Q: An arginine flanked by three aromatic binder side chains marks this site on 2-amino-4-hydroxy-6-hydroxymethyldihydropteridine pyrophosphokinase from Spirochaetota. The target is: MENIAYFSLGSNIEPSLQYLKDGLHELSKKFTCQSISSVYKTQPVGDTDQPFFLNICAKYTTSMNDPFEVLAIINEIETKLGRIRNPLRTKGPRVIDIDILLFNTMDIKTDRLIIPHSSMFERNFVLIPLLDILDEEKKNDYKILECIARNPQLIVEKLEKIRFDR

The starting nanobody is: QVQLQESGGGLVQAGGSLRLSCAAAGRTSSLAAMGWFRQAPGKEREFVGTMNLRDGSTYYADSVKGRFIISRDNAKNTVYLQMNSLKPEDTAVYYCAALSLDLRGGTVKFYWGQGTQVTVSS

Predicted starting complex, target first:
């Protein structure tokens, strides 16, 4: 049985576009990519002195039935990419953030994992890329457009689509 | 490329009603939602409510749910905010906001009106 997972990927550490591409590559080693959103350049929330983020969403399929196993893989990918950046003299925040947004139609509320993702409905930098790849039924069921409209966050621009090698 | 003009603000006694209008002009075909925000003196602008322009469904902040109603004209270029059972804490400048989704390589954009004052006296 194939399961559908939606991920959010974000980076504000240069080369941020390359980190997003690396994150997608690592995910594709474990899961089957179905679609990838355009890349969005977004303003950081709170601390405006931080560099702009690049944000994408991606849809994957997997035969894994346990979203906690998917979470463990995501954590390993984030750690792996952080180690590559931080050999001797790097410091600062994580080079890439990967979040599970949705896993099929599951509703999971635990300390380690909340699906649908607990903050996604307040984050236009997640919801706007998600519009590129989410089907109309889910857009309506989750009131995505209304969530975007109620939180007028600064979205600087849509940059370009990321293409992967299938 | 979208201009929004609010009207209908004014002074009203507590318990009263007021109807705000927002007319959209310009490149309105890309508009996905139209709605209202408000800002009281010394406070942050807060969400009031919005209408999905494709299907007409509405969504409201908890503080106004049941008292405020968003509607639109048949041409879908004007939305209204019917404000009932007004309270002094509803006193604010009310802003029309429109959300544009440009799917042909554009950006997601918010457009704002100039604002209209609503004052609710006790």
């Amino acid at each position: 049985m194939e399961n559908i997972a939606y991920f959010s990927l974000g980076s504000n550490i240069e080369p941020s576009l390359q980190y997003l591409k690396d994150g997608l590559h690592e995910l594709s080693k474990k899961f089957t990519c179905q679609s990838i959103s355009s890349v969005y350049k977004t303003q950081p929330v709170g601390d405006t002195d931080q560099p702009f983020f690049l944000n994408i969403c991606a849809k994957y399929t997997t035969s894994m039935n346990d979203p906690f196993e998917v979470l463990a893989i995501i954590n390993e990918i984030e750690t792996k990419l952080g180690r590559i950046r931080n050999p001797l003299r790097t410091k600062g925040p994580r080079v890439i953030d990967i979040d599970i947004l949705l896993f099929n139609t599951m509703d999971i509320k635990t300390d380690r994992l909340i699906i649908p993702h607990s903050s996604m409905f307040e984050r236009n930098f997640v919801l706007i890329p998600l519009l590129d790849i989410l089907d109309e039924e889910k857009k309506n069921d989750y009131k995505i457009l209304e969530c975007i409209a109620r939180n007028p966050q600064l979205i600087v621009e849509k940059l370009e689509k990321i293409r992967f090698d299938r | 490329q979208v201009q929004l003009q609010e009207s209908g603000g004014g002074l009203v006694q507590a318990g009263g009603s007021l109807r705000l209008s927002c007319a959209a002009a310009g490149r309105t075909s890309s508009l996905a939602a139209m709605g209202w925000f408000r800002q009281a003196p010394g406070k942050e602008r807060e969400f009031v409510g919005t209408m999905n322009l494709r299907d007409g469904s509405t969504y409201y902040a908890d503080s106004v749910k049941g008292r405020f109603i968003i509607s639109r004209d048949n041409a879908k270029n004007t939305v209204y905010l019917q404000m009932n059972s007004l309270k002094p804490e509803d006193t604010a400048v009310y802003y029309c906001a429109a959300l544009s989704l440009d799917l042909r390589g554009g950006t997601v954009k918010f457009y704002w009106g100039q604002g209209t004052q609503v004052t609710v006296s006790s």

How are mutations judged?

A: Structures and binding effects alike are computed, not measured. Each candidate is made from, and compared with, the best so far, called the working design. Numbering is sequential along each chain. Mutated residues are the binder's, and the residues they touch are the target's.

Q: What does T50K/L99A/F110Y do?

A: T50 rests on E146 and A149, L99 on L145, I148 and A149, and F110 on I148, A149 and P152. Replacing them brings a large predicted loss. No reliable pose emerges, perhaps because three contacts around A149 change together.

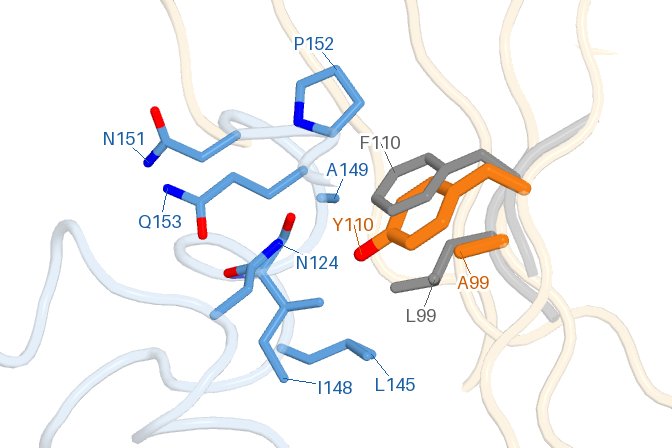
F110Y/L99A overlaid on the earlier pose near I148, A149 and P152, with old side chains gray, new ones orange and target residues blue. In every panel, a dashed line is a polar contact in that particular model; the text counts only contacts that most of the models share.

Q: And T28I/M34T, in CDR1?

A: Neither residue steadily touches the target. The pair is predicted to be very harmful. The replacements make no contact either, while T50 and Y59 lose packing on E146, and L99 on A149. Position 34 usually faces a nanobody's core, so loop support may suffer.

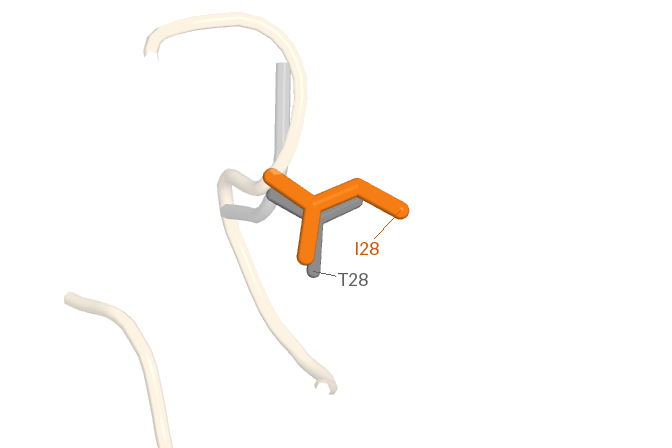
T28I, with no target residue close enough to draw.

Q: What about R54A/S57V/Y59W, in CDR2?

A: R54 forms a salt bridge with E136, S57 hydrogen-bonds to E146, and Y59 lies against E146 and R150, hydrogen-bonding to the latter. The result is a predicted loss. Only a graze between W59 and R150 remains, and T50 loses its packing. Removing the polar partners probably contributes.

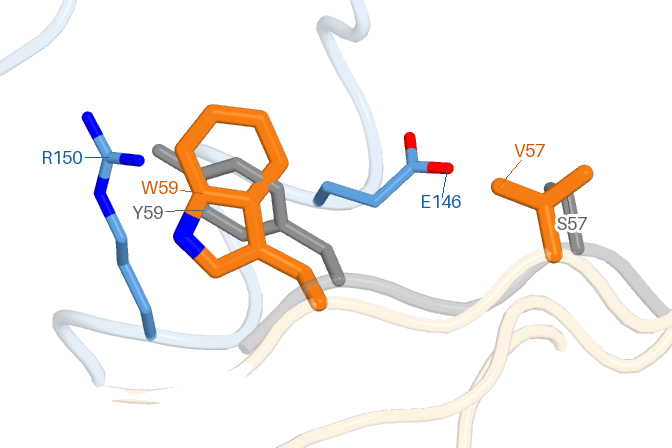
Y59W/S57V beside target E146 and R150.

Q: How does A33M/L99W fare?

A: A33 grazes A149, beside the patch L99 covers. This is a large predicted loss, with no dependable pose. Two bigger side chains may not fit against the target helix.

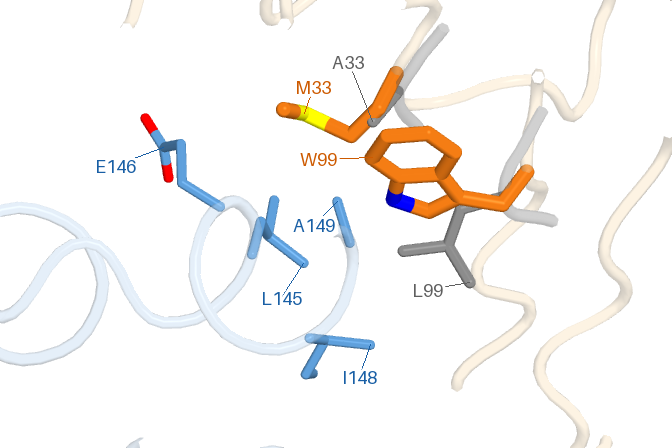
L99W/A33M with target L145, I148 and A149.

Q: And D55G/F110W?

A: D55 has no steady partner, while F110 covers I148, A149 and P152. The change is predicted to be harmless but no improvement, so it is not kept. W110 covers the same residues and binder N52 gains E146, suggesting room for a larger ring.

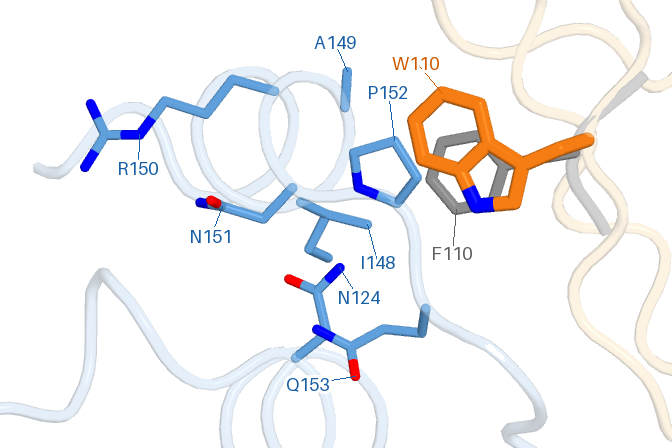
F110W with target I148, A149 and P152.

Q: What of N52D/F110W?

A: N52 leans on L145, and F110 on the patch around P152. This pairing is predicted to be very harmful, and its pose is uncertain. Since F110W is tolerated alongside D55G, suspicion falls on N52D, which puts a negative charge near target L145 and E146.

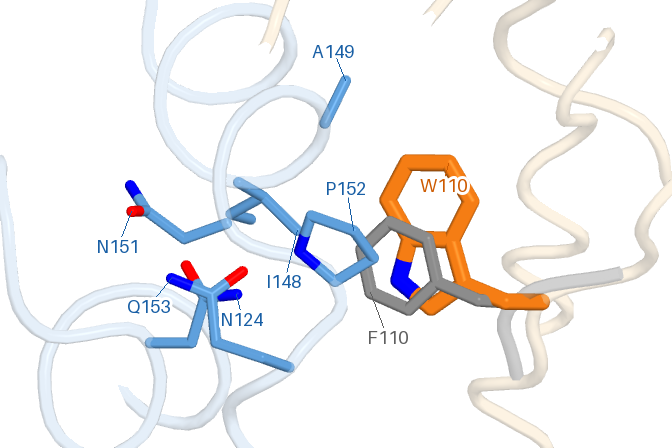
F110W near target I148, N151 and P152.

Q: What happens with L99G/L101W/L103W, in CDR3?

A: L99 sits on the helix, L101 touches L131 and L145, and L103 has no lasting contact. A large predicted loss follows. The binder cannot be placed reliably; glycine may leave a hole while the tryptophans crowd the loop.

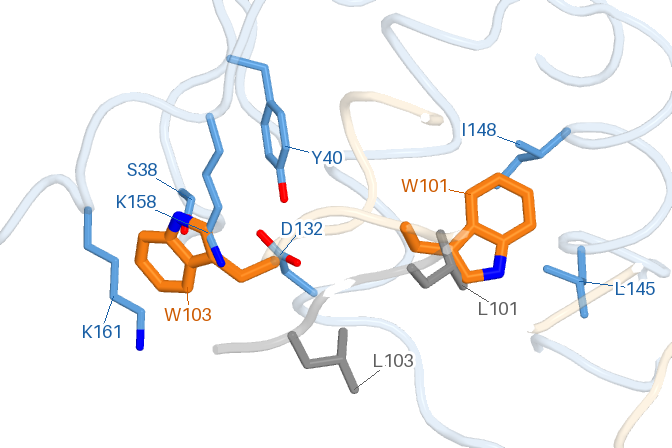
L103W/L101W overlaid on the earlier pose near target Y40, L145 and K158.

Q: And S57K/L103P/G106S?

A: S57 hydrogen-bonds to E146, L103 is free, and G106 skims K158. The candidate is predicted to be harmful. None of the new residues holds a contact, and T50 slips off E146, so a looser grip on that glutamate is a plausible cause.

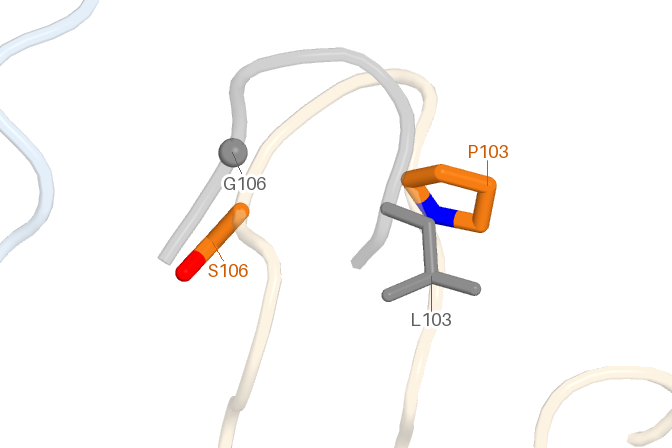
G106S/L103P, with no target residue near enough to draw.

Q: What does D55R/F110H do?

A: D55 lacks a partner, and F110 offers only nonpolar contact. This is a predicted gain and becomes the working design. R55 touches and hydrogen-bonds to N140. H110 stays on P152 and hydrogen-bonds to the A149 backbone, which phenylalanine cannot do. Binder V108 also gains a backbone hydrogen bond with V156. These bonds probably help, though neither mutation is isolated.

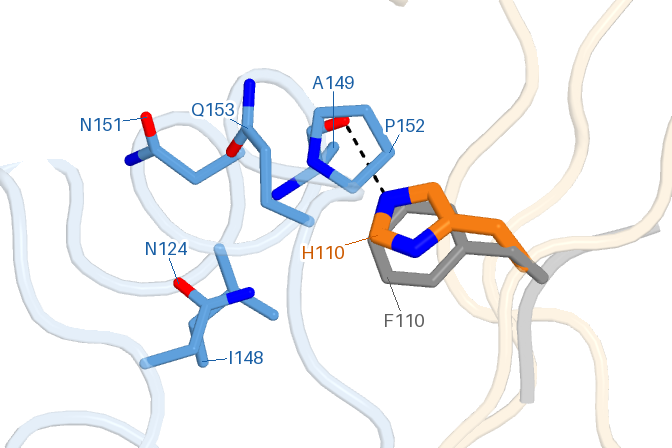
F110H with target I148, A149 and P152.

Q: How about N52S/L103R?

A: N52 rests on L145, and L103 now brushes target Y40, K158 and E160. The predicted loss is large. The pose shifts, S52 only grazes E146, and R103 finds no partner. A32 leaves L145 and Y59 loses its R150 hydrogen bond. N52 may help seat the binder.

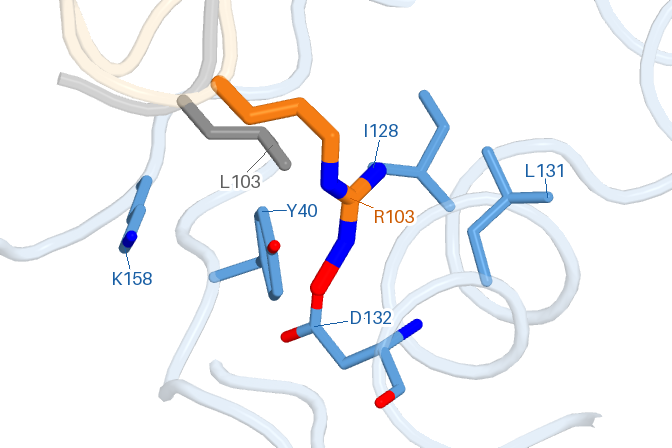
L103R with target Y40, D132 and K158.

Q: And R55P/L99P?

A: R55 bonds to N140, and L99 now touches I148 and A149. The prolines are predicted to be harmful. P99 keeps both contacts, but P55 loses N140, which may explain the result, along with backbone strain.

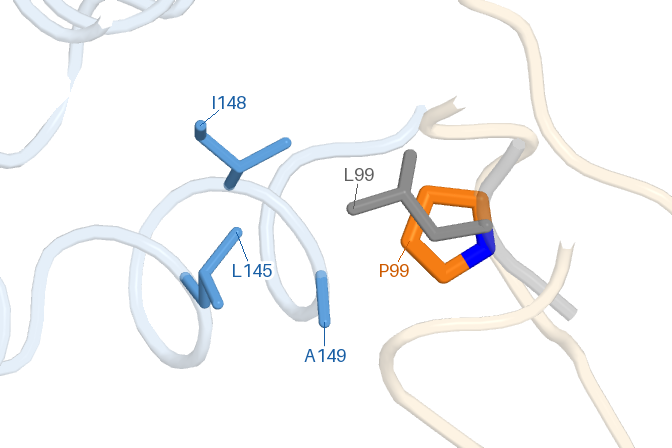
L99P with target L145, I148 and A149.

Q: What comes of R104P/T107I?

A: R104 lightly touches E160, and T107 skims V156 and E157. The pair is predicted to be helpful and is carried forward. I107 settles against E157, while P104 has no steady contact. Isoleucine may cover the glutamate's carbon chain better, and proline may steady the loop.

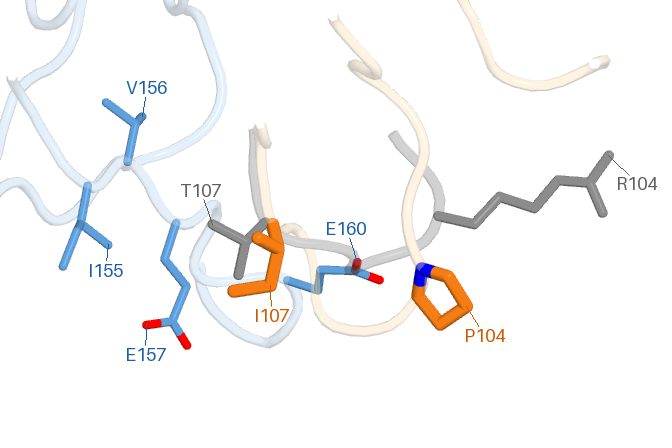
T107I/R104P with target V156, E157 and E160.

Q: And A33V/V108I?

A: A33 grazes A149, while V108 touches I128 and V156 and bonds to the V156 backbone. The outcome is a large predicted loss. V33 presses on L145 and A149, binder A32 and T50 lose their packing, and I108 retains only I128. Valine at 33 may wedge the surfaces apart.

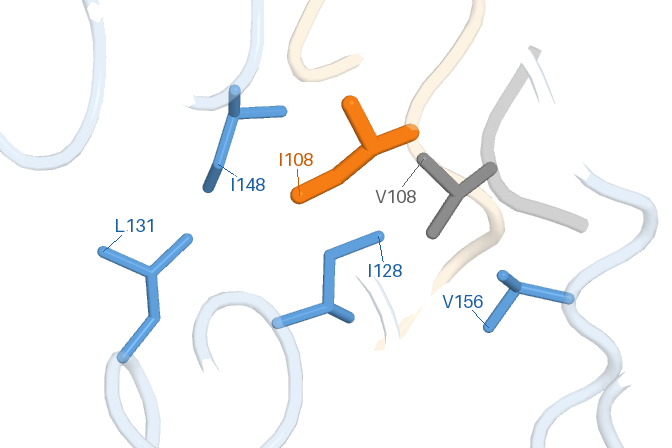
V108I with target I128, I148 and V156.

Q: What about Y59W/L99E?

A: Y59 holds E146 and R150, and L99 covers I148 and A149. These mutations are predicted to be very harmful, leaving no trustworthy pose. Likely reasons are the missing tyrosine hydroxyl and a charge on a nonpolar patch.

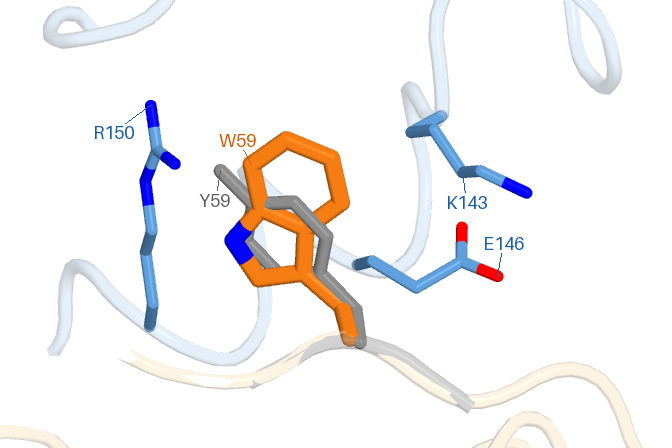
Y59W overlaid on the earlier pose near target K143, E146 and R150.

Q: How does L31I/R54K/V108I fare?

A: L31 and, by now, R54 have no steady contacts; V108 holds I128 and V156. A predicted gain makes this the working design. I108 keeps those contacts and the backbone bond and reaches target Y40, while I31 and K54 stay free. H110 gains packing on A149, and L101 leaves L145. Fuller packing at 108 may be responsible, which points to A33V as the earlier problem, though no candidate isolates V108I.

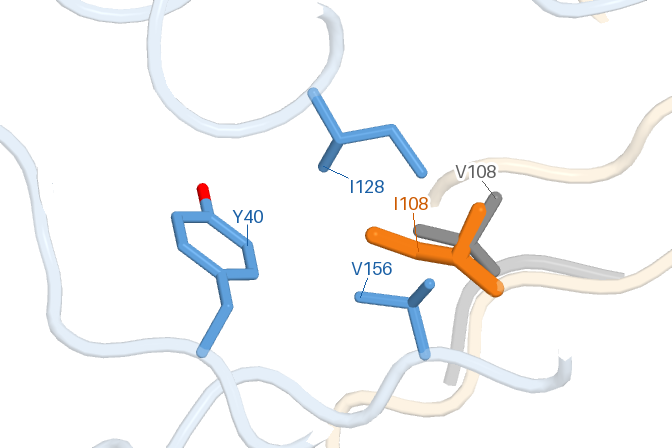
V108I with target Y40, I128 and V156.

Q: And R55K/G106L?

A: R55 bonds to N140, and G106 now shares a backbone hydrogen bond with K158. This is a predicted loss. K55 still touches N140 and L106 brushes the target strand, but both bonds disappear, probably outweighing L101's return to L145.

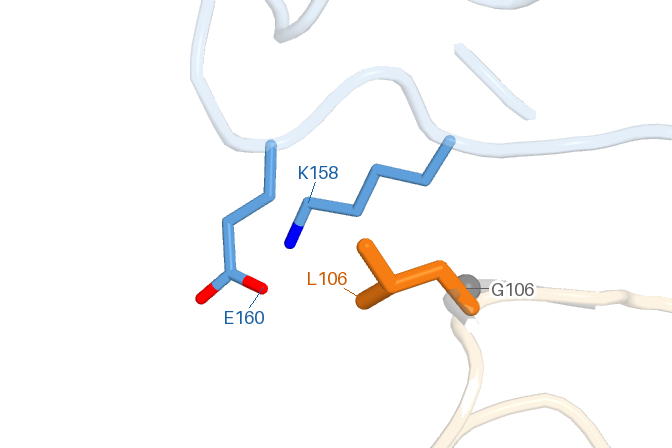
G106L with target K158 and E160.

Q: What does L99R/G105D do?

A: L99 covers I148 and A149, and G105 skims E157 and K158. The candidate is predicted to be very harmful. Without a reliable pose, contacts cannot explain it, but arginine probably suits the nonpolar patch no better than glutamate.

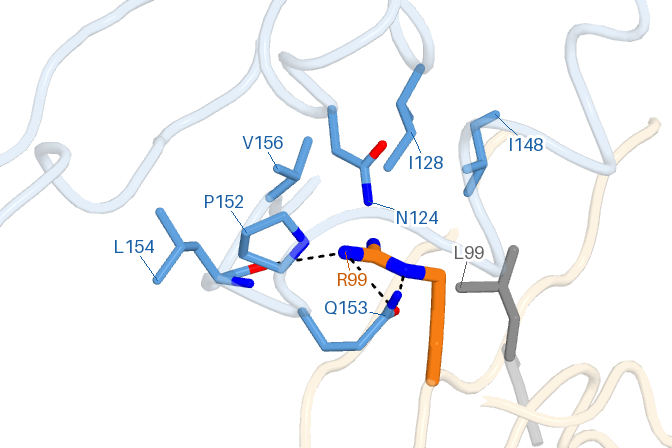
L99R with target I128, I148 and P152.

Q: And Y59D/I108Y/H110V?

A: Y59 touches K143, E146 and R150; I108 touches target Y40, I128 and V156; H110 holds A149 and P152. A large predicted loss results. D59 keeps E146 and forms a salt bridge with R150, but Y108 touches only I128 and I148, and V110 only P152. Binder N52 and L99 also lose packing. The salt bridge apparently cannot repay the lost bonds to the target backbone.

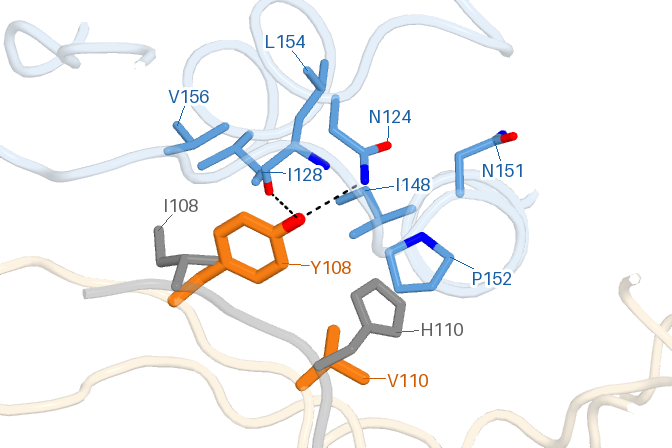
I108Y/H110V with target I128, I148, P152 and V156.

Q: Which design is best overall?

A: The one carrying L31I/R54K/D55R/R104P/T107I/V108I/F110H, a large predicted gain over the start, with a confidently modelled interface: QVQLQESGGGLVQAGGSLRLSCAAAGRTSSIAAMGWFRQAPGKEREFVGTMNLKRGSTYYADSVKGRFIISRDNAKNTVYLQMNSLKPEDTAVYYCAALSLDLPGGIIKHYWGQGTQVTVSS

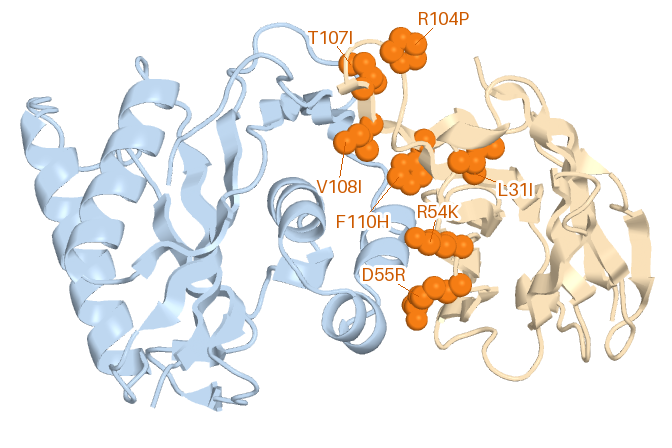
The final complex, target pale blue and binder pale orange, with side chains that differ from the start as orange spheres.

Q: What does this target want from a binder?

A: The predictions favor a close fit on the target helix from L145 to R150: small residues at binder 32, 33 and 50, neutral N52, and nonpolar, medium-sized L99. The hydroxyls of S57 and Y59 suit target E146 and R150, while the framework aromatics F37, F47 and W112 cover R150 and P152.

Around that core, they favor R55 and H110 for hydrogen bonds to target N140 and the A149 backbone. Along the target strand they favor G106, I107 and I108, combining nonpolar packing with backbone bonds to V156 and K158.

They disfavor charge or a big size change at 99, extra bulk at 33, replacing M34, N52 or Y59, and giving up backbone bonds. Because the mutations come in groups, each single-position preference remains an inference.